# Nanobody replacements against an Ignisphaera aggregans endonuclease

The target was an endonuclease from Ignisphaera aggregans, possibly a single domain of it.

Target sequence: MLYSESVIIERLTKKLLALGYDVYSNFKYMGLEFDVMAIEPSKELQRPLVHIFEVKVRAKSRIIDQIEKRLELADYLYVVVPYRLYPWILKKINNLVGVVIYKNDELFVFKTPIFIGNGHRLLTQITSR

Starting nanobody (VHH), numbered sequentially along the chain: QVQLVESGGGLVQAGGSLRLSCAASGYTSSIYAMGWFRQAPGKEREGVAAMNIDNGNTLYADSVKGRFTISRDKGKNTVYLQMDSLKPEDTATYYCAAQLRSSWPRGFTQWGQGTQVTVSS

All structures and binding outcomes here were predicted by a computer model of the interface, and none was measured.

## The three CDR loops

With Trp104Gln and Gly107Thr in its CDR3, the binder's predicted affinity for the target fell. Neither this design nor the starting nanobody could be placed reliably on the target, so no contacts explained the drop. The starting sequence remained the template, meaning the best design so far, on which each new one was built.

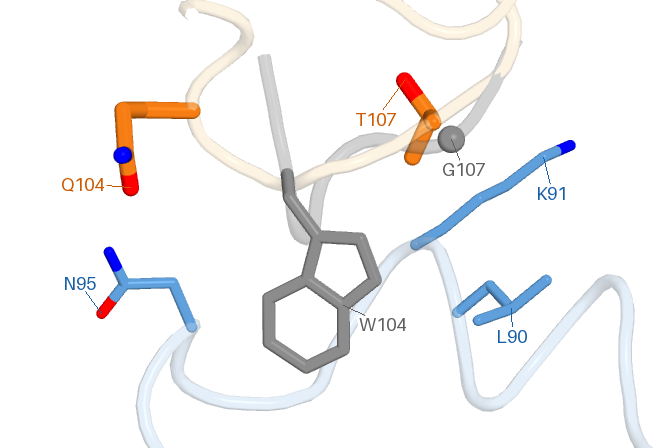
Binder Trp104Gln and Gly107Thr near target Leu90, Lys91 and Asn95, with the old binder laid onto the new pose, old side chains gray, new ones orange and target residues blue. In every panel, a dashed line is a polar contact in that particular model; the text goes by what most predictions agree on, which may be fewer bonds.

Predicted affinity following Tyr32Arg in CDR1 and Asn52Arg in CDR2 turned out lower. The pair added two positive charges to the binder, but its position stayed uncertain, and neither arginine could be blamed individually.

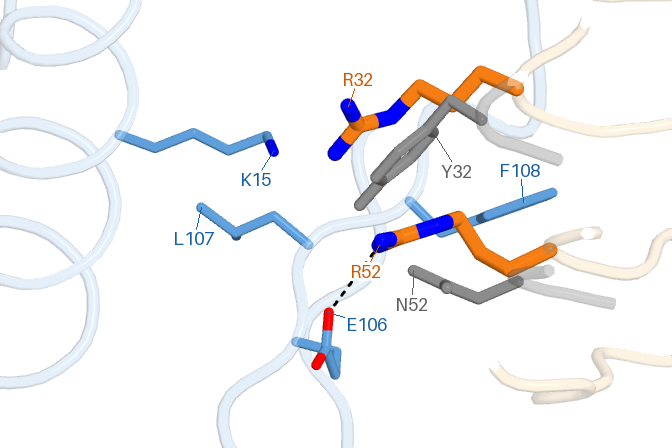
Binder Tyr32Arg and Asn52Arg with target Lys15, Glu106, Leu107 and Phe108.

Modelled affinity after Tyr32Ser: about unchanged. The small serine made no consistent contact with the target. Since removing the ring cost so little, binder Tyr32 had probably contributed little, and the template stayed as it was.

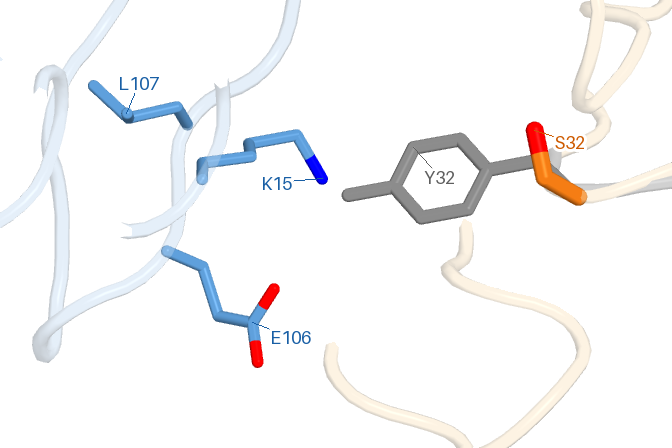
Binder Tyr32Ser with target Lys15, Glu106 and Leu107.

For Ile53Val in CDR2, the predicted call was no real difference. The replacement trimmed one carbon from a branched hydrophobic side chain, left the binding geometry unresolved and was not kept.

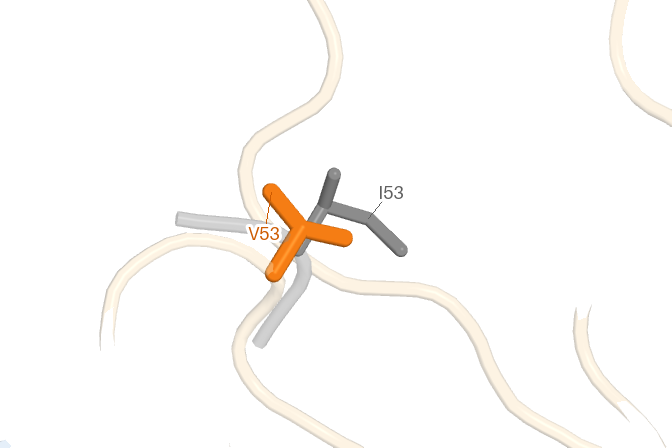
Binder Ile53Val, with no target residue near enough to draw.

Grafting Asn52Tyr and Trp104Leu onto the template loosened its predicted grip. A CDR2 amide became an aromatic ring while a large CDR3 ring became a smaller aliphatic group. Without a trustworthy pose, the cause remained open.

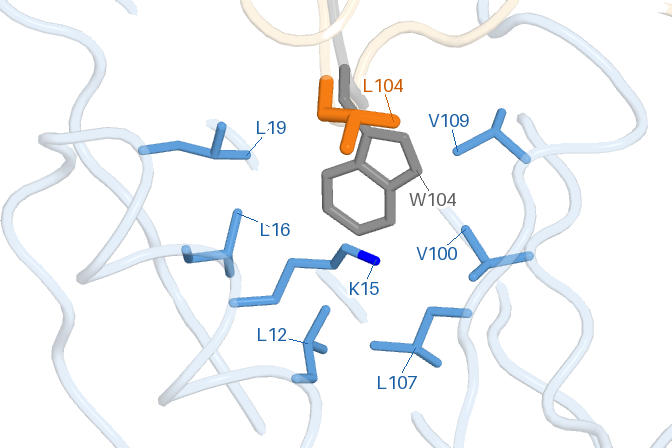
Binder Trp104Leu with target Leu12, Lys15, Leu16, Leu19, Val100, Leu107 and Val109.

The model estimated that Ala50Tyr in CDR2 together with Arg106Ser in CDR3 diminished binding. Either the added bulk or the lost positive charge might have been responsible, and there were no dependable contacts to tell them apart.

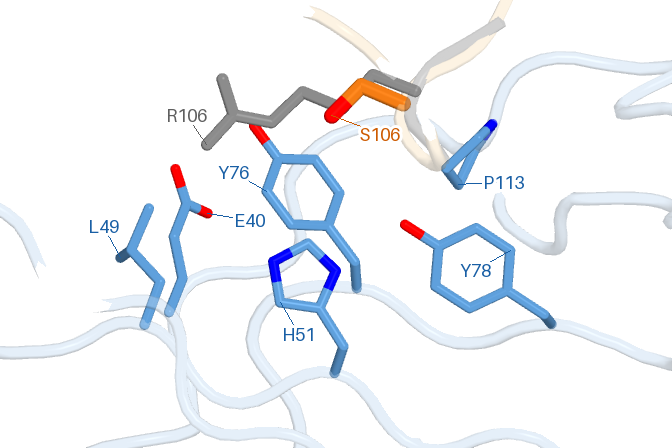
Binder Arg106Ser with target Glu40, Leu49, His51, Tyr76, Tyr78 and Pro113.

When the binder carried Arg106Thr alone, its predicted affinity dropped. The placement was still uncertain, but this design isolated the position. It suggested that the long, positive arginine offered something a short, neutral side chain could not.

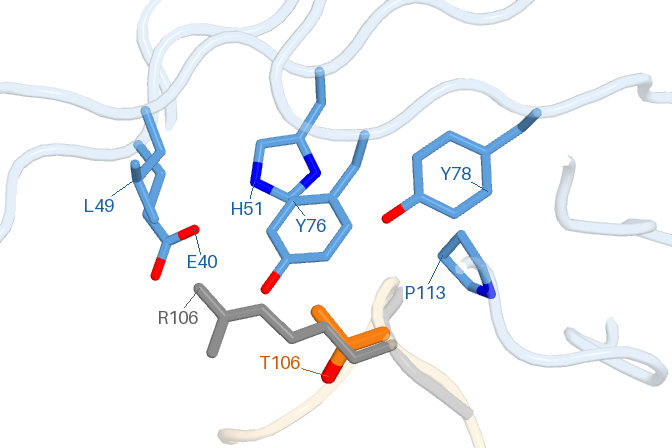
Binder Arg106Thr with target Glu40, Leu49, His51, Tyr76, Tyr78 and Pro113.

## CDR1 position 32

Computed affinity following Tyr32Glu turned out far higher. Where the template had lacked a reliable pose, this design settled onto the target, with binder Glu32 forming a salt bridge to Lys15 on a target helix. Charge pairing was the likely reason, which fitted the absence of any gain from neutral serine or from the design containing positive arginine here. The Glu32 design became the template.

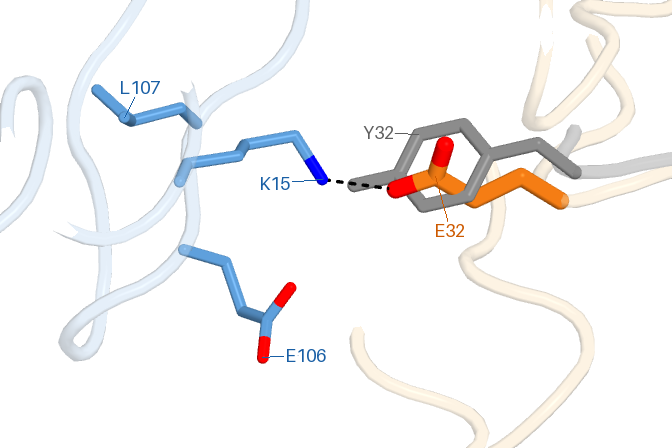
Binder Tyr32Glu with target Lys15, Glu106 and Leu107.

## CDR2 and CDR3 along the target's strands

Predicted affinity after Phe108Tyr in CDR3: essentially unchanged. Binder Phe108 had only grazed target Val109 and Thr112, whereas the tyrosine made a backbone hydrogen bond with Thr112. An extra hydrogen bond need not pay, since polar groups give up water to form it. The template kept its phenylalanine.

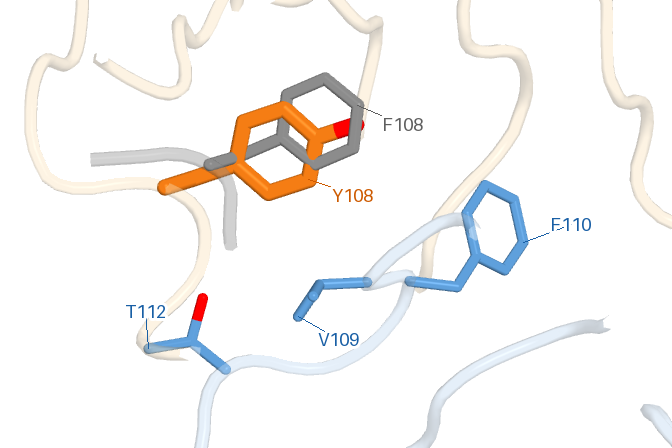
Binder Phe108Tyr with target Val109, Phe110 and Thr112.

For Thr58Tyr in CDR2 with Pro105Leu in CDR3, the predicted call was better. Binder Pro105 had rested against target Leu16, Phe53 and Tyr78. Leucine instead lay against target Tyr21, His51 and Phe53 and made a backbone hydrogen bond with Tyr78. Its flexible hydrophobic side chain plausibly suited this cluster of rings, and removing proline also freed the loop's backbone.

Binder Tyr58 only brushed target Lys103, losing the backbone hydrogen bond that threonine had made there. Binder Leu59 gained packing against that lysine, while binder Asp62 lost contact with target Pro87. Neither replacement was tested alone, so they shared the credit and entered the template together.

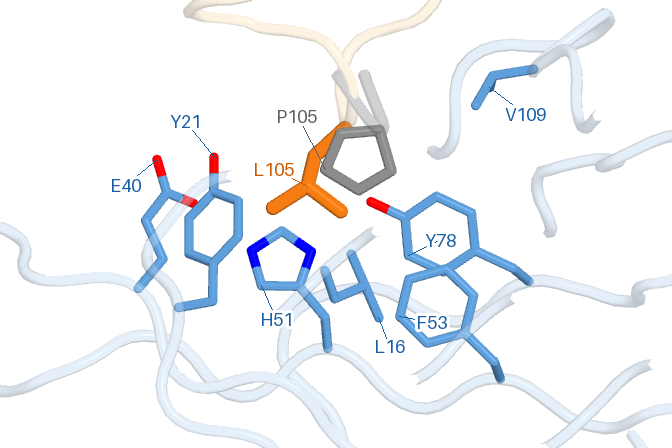
Binder Pro105Leu with target Leu16, Tyr21, Glu40, His51, Phe53, Tyr78 and Val109.

Grafting Ser103Gly onto the template left its modelled grip about the same. Neither residue at this CDR3 position held a lasting contact with the target. Elsewhere, binder Trp104 reached target Val100 and binder Asp62 met target Arg84. However, binder Lys65 brought a like charge near that arginine, and binder Asn52 lost its hydrogen bond and packing with target Glu106. These shifts may have cancelled out, and Ser103 stayed.

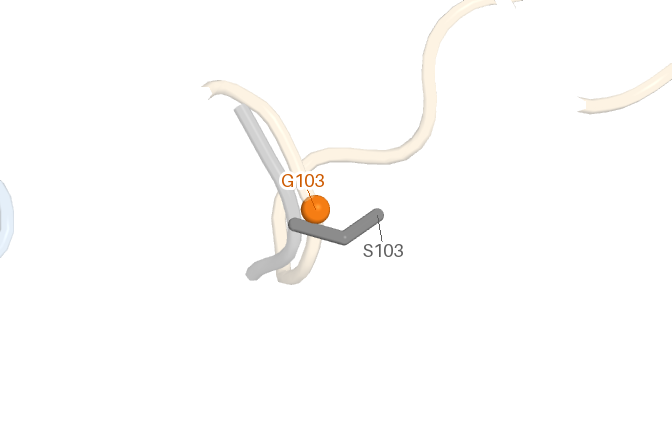
Binder Ser103Gly, with no target residue close enough to show.

## Around the target's Lys15 helix and nearby strands

The model estimated that Glu32His with Tyr58Trp weakened binding. Histidine made a hydrogen bond to target Lys15 in place of the salt bridge, while tryptophan, like tyrosine before it, hardly reached target Lys103. Because histidine is mostly neutral, the lost charge pair seemed the likelier cause, though the double replacement could not prove it. Neither change was kept.

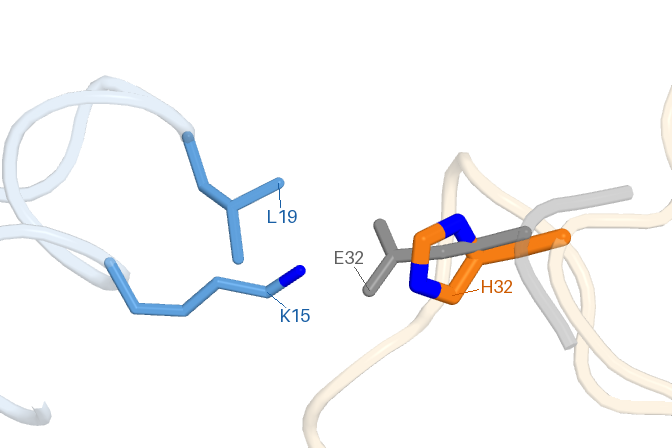
Binder Glu32His with target Lys15 and Leu19.

With Trp104Ile and Phe108Ile in CDR3, the binder's predicted affinity rose. Binder Trp104 had spread across target Leu12, Lys15, Leu16, Leu19, Leu107 and Val109. Isoleucine kept Leu12, Lys15 and Leu16 and reached target Phe53 and Val100, suggesting that a compact side chain fitted more closely between helix and strands. In this template, binder Phe108 had lain against target Phe108, Val109 and Phe110. The isoleucine replacing it kept Val109 and added a backbone hydrogen bond with target Thr112.

Other contacts shifted too. Binder Gln99 gained a hydrogen bond to the backbone of target Leu107 and packing against target Phe108, and binder Tyr58 formed a backbone hydrogen bond with target Lys103. Backbone hydrogen bonds were lost between binder Leu105 and target Tyr78, and between binder Arg106 and target Thr112. The gain could not be assigned to either isoleucine alone, and both joined the template.

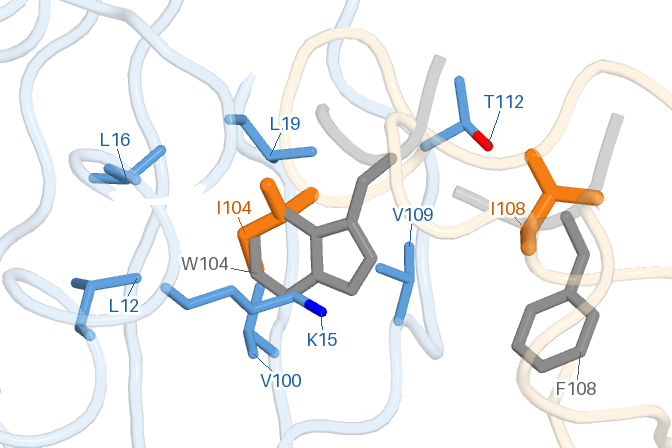
Binder Trp104Ile and Phe108Ile with target Leu12, Lys15, Leu16, Leu19, Val100, Val109 and Thr112.

Computed affinity after Ile104Met: sharply reduced. Methionine still touched target Leu12 and Lys15 and picked up Leu107, but it gave up Leu16, Phe53 and Val100. Binder Gln99 also lost its packing against target Phe108 and Val109. Isoleucine and methionine are both hydrophobic and similar in size, so this single replacement pointed to shape. The branched, stiffer isoleucine probably filled the site and steadied the loop better, and it stayed.

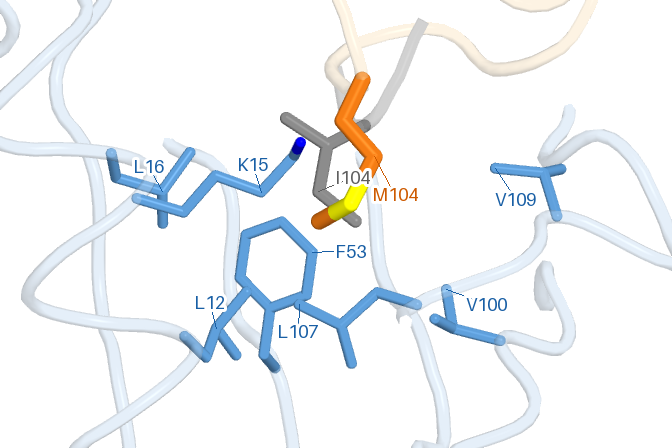
Binder Ile104Met with target Leu12, Lys15, Leu16, Phe53, Val100, Leu107 and Val109.

For Glu32Asp with Arg106Met, the predicted call was far worse. In the template, binder Glu32 had paired with target Lys15. Binder Arg106 had formed salt bridges with target Glu40 and Glu44, leaned on Tyr76 and made a backbone hydrogen bond with Tyr78. The new design could no longer be placed with confidence and was dropped. Methionine could not supply those salt bridges, which fitted the earlier losses with serine and threonine at 106. Aspartate kept the charge at 32, but its shorter reach may also have hurt.

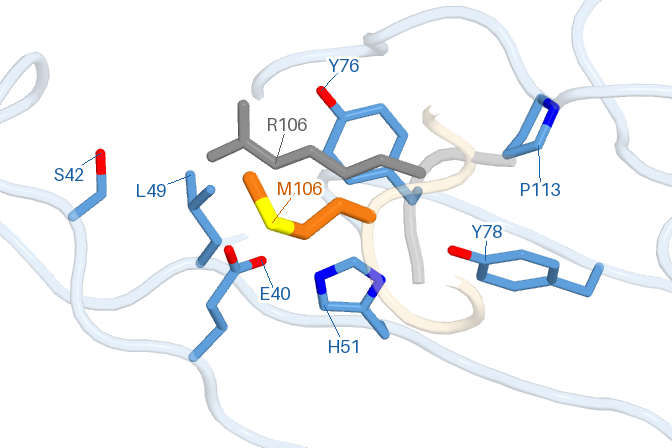
Binder Arg106Met with target Glu40, Ser42, Leu49, His51, Tyr76, Tyr78 and Pro113.

Grafting Ile104Thr and Leu105Lys onto the template greatly loosened its predicted grip. Binder Ile104 had occupied the hydrophobic site around target Leu12, Phe53 and Val100, with binder Leu105 alongside against target Leu16, Tyr21, Glu40, His51 and Phe53. No reliable pose survived the replacements. Burying a hydroxyl and a charge on this largely nonpolar surface was probably costly, even with target Glu40 nearby, although the two effects were not separated. The template was retained.

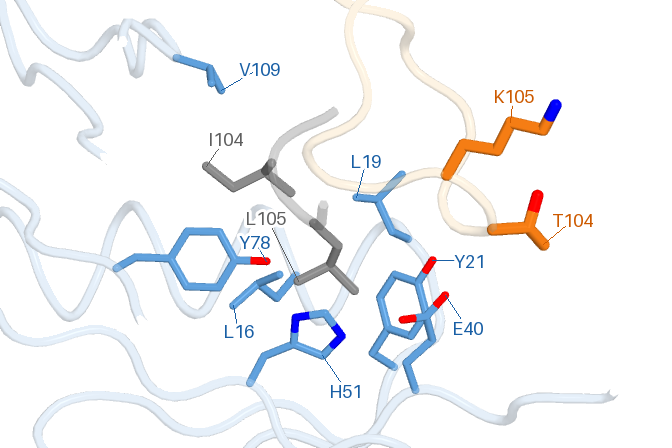
Binder Ile104Thr and Leu105Lys laid onto the earlier design's pose, with target Leu16, Leu19, Tyr21, Glu40, His51, Tyr78 and Val109.

## The whole interface

The best design carried Tyr32Glu, Thr58Tyr, Trp104Ile, Pro105Leu and Phe108Ile. It was predicted to bind far better than the starting nanobody, through a confidently modelled interface.

Final sequence: QVQLVESGGGLVQAGGSLRLSCAASGYTSSIEAMGWFRQAPGKEREGVAAMNIDNGNYLYADSVKGRFTISRDKGKNTVYLQMDSLKPEDTATYYCAAQLRSSILRGITQWGQGTQVTVSS

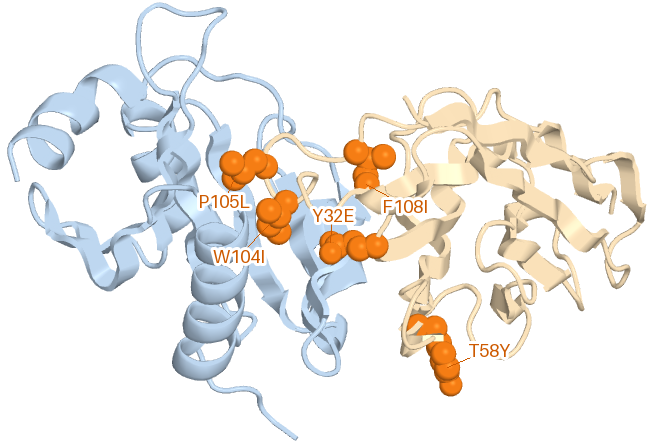
The final complex, with the target pale blue, the binder pale orange and side chains that differ from the start as orange spheres.

The predictions favored a hydrophobic CDR3 patch flanked by matched charges. On the binder, that meant a compact, branched isoleucine at 104 and a leucine at 105 covering target Leu16 and Phe53, with isoleucine at 108 against target Val109. The charges were a glutamate at 32 facing target Lys15 and an arginine at 106 facing target Glu40 and Glu44. Single replacements supported the choices at 32, 104 and 106, whereas those at 58, 105 and 108 arrived only in pairs.

Unchanged residues supplied much of the remaining modelled interface. Binder Ala33, Phe37, Ala50 and Leu59 together covered target Phe108 and Phe110, and binder Gln99 hydrogen-bonded to the backbone of target Leu107 and Val109. Binder Asn52 and Asn55 hydrogen-bonded to target Glu106, while the binder's own framework Glu44 paired with target Lys111.

The predictions disfavored neutral residues at binder position 106 and methionine at 104. On the weaker evidence of paired replacements, they also argued against shortening or neutralizing Glu32 and against polar or charged side chains at 104 and 105.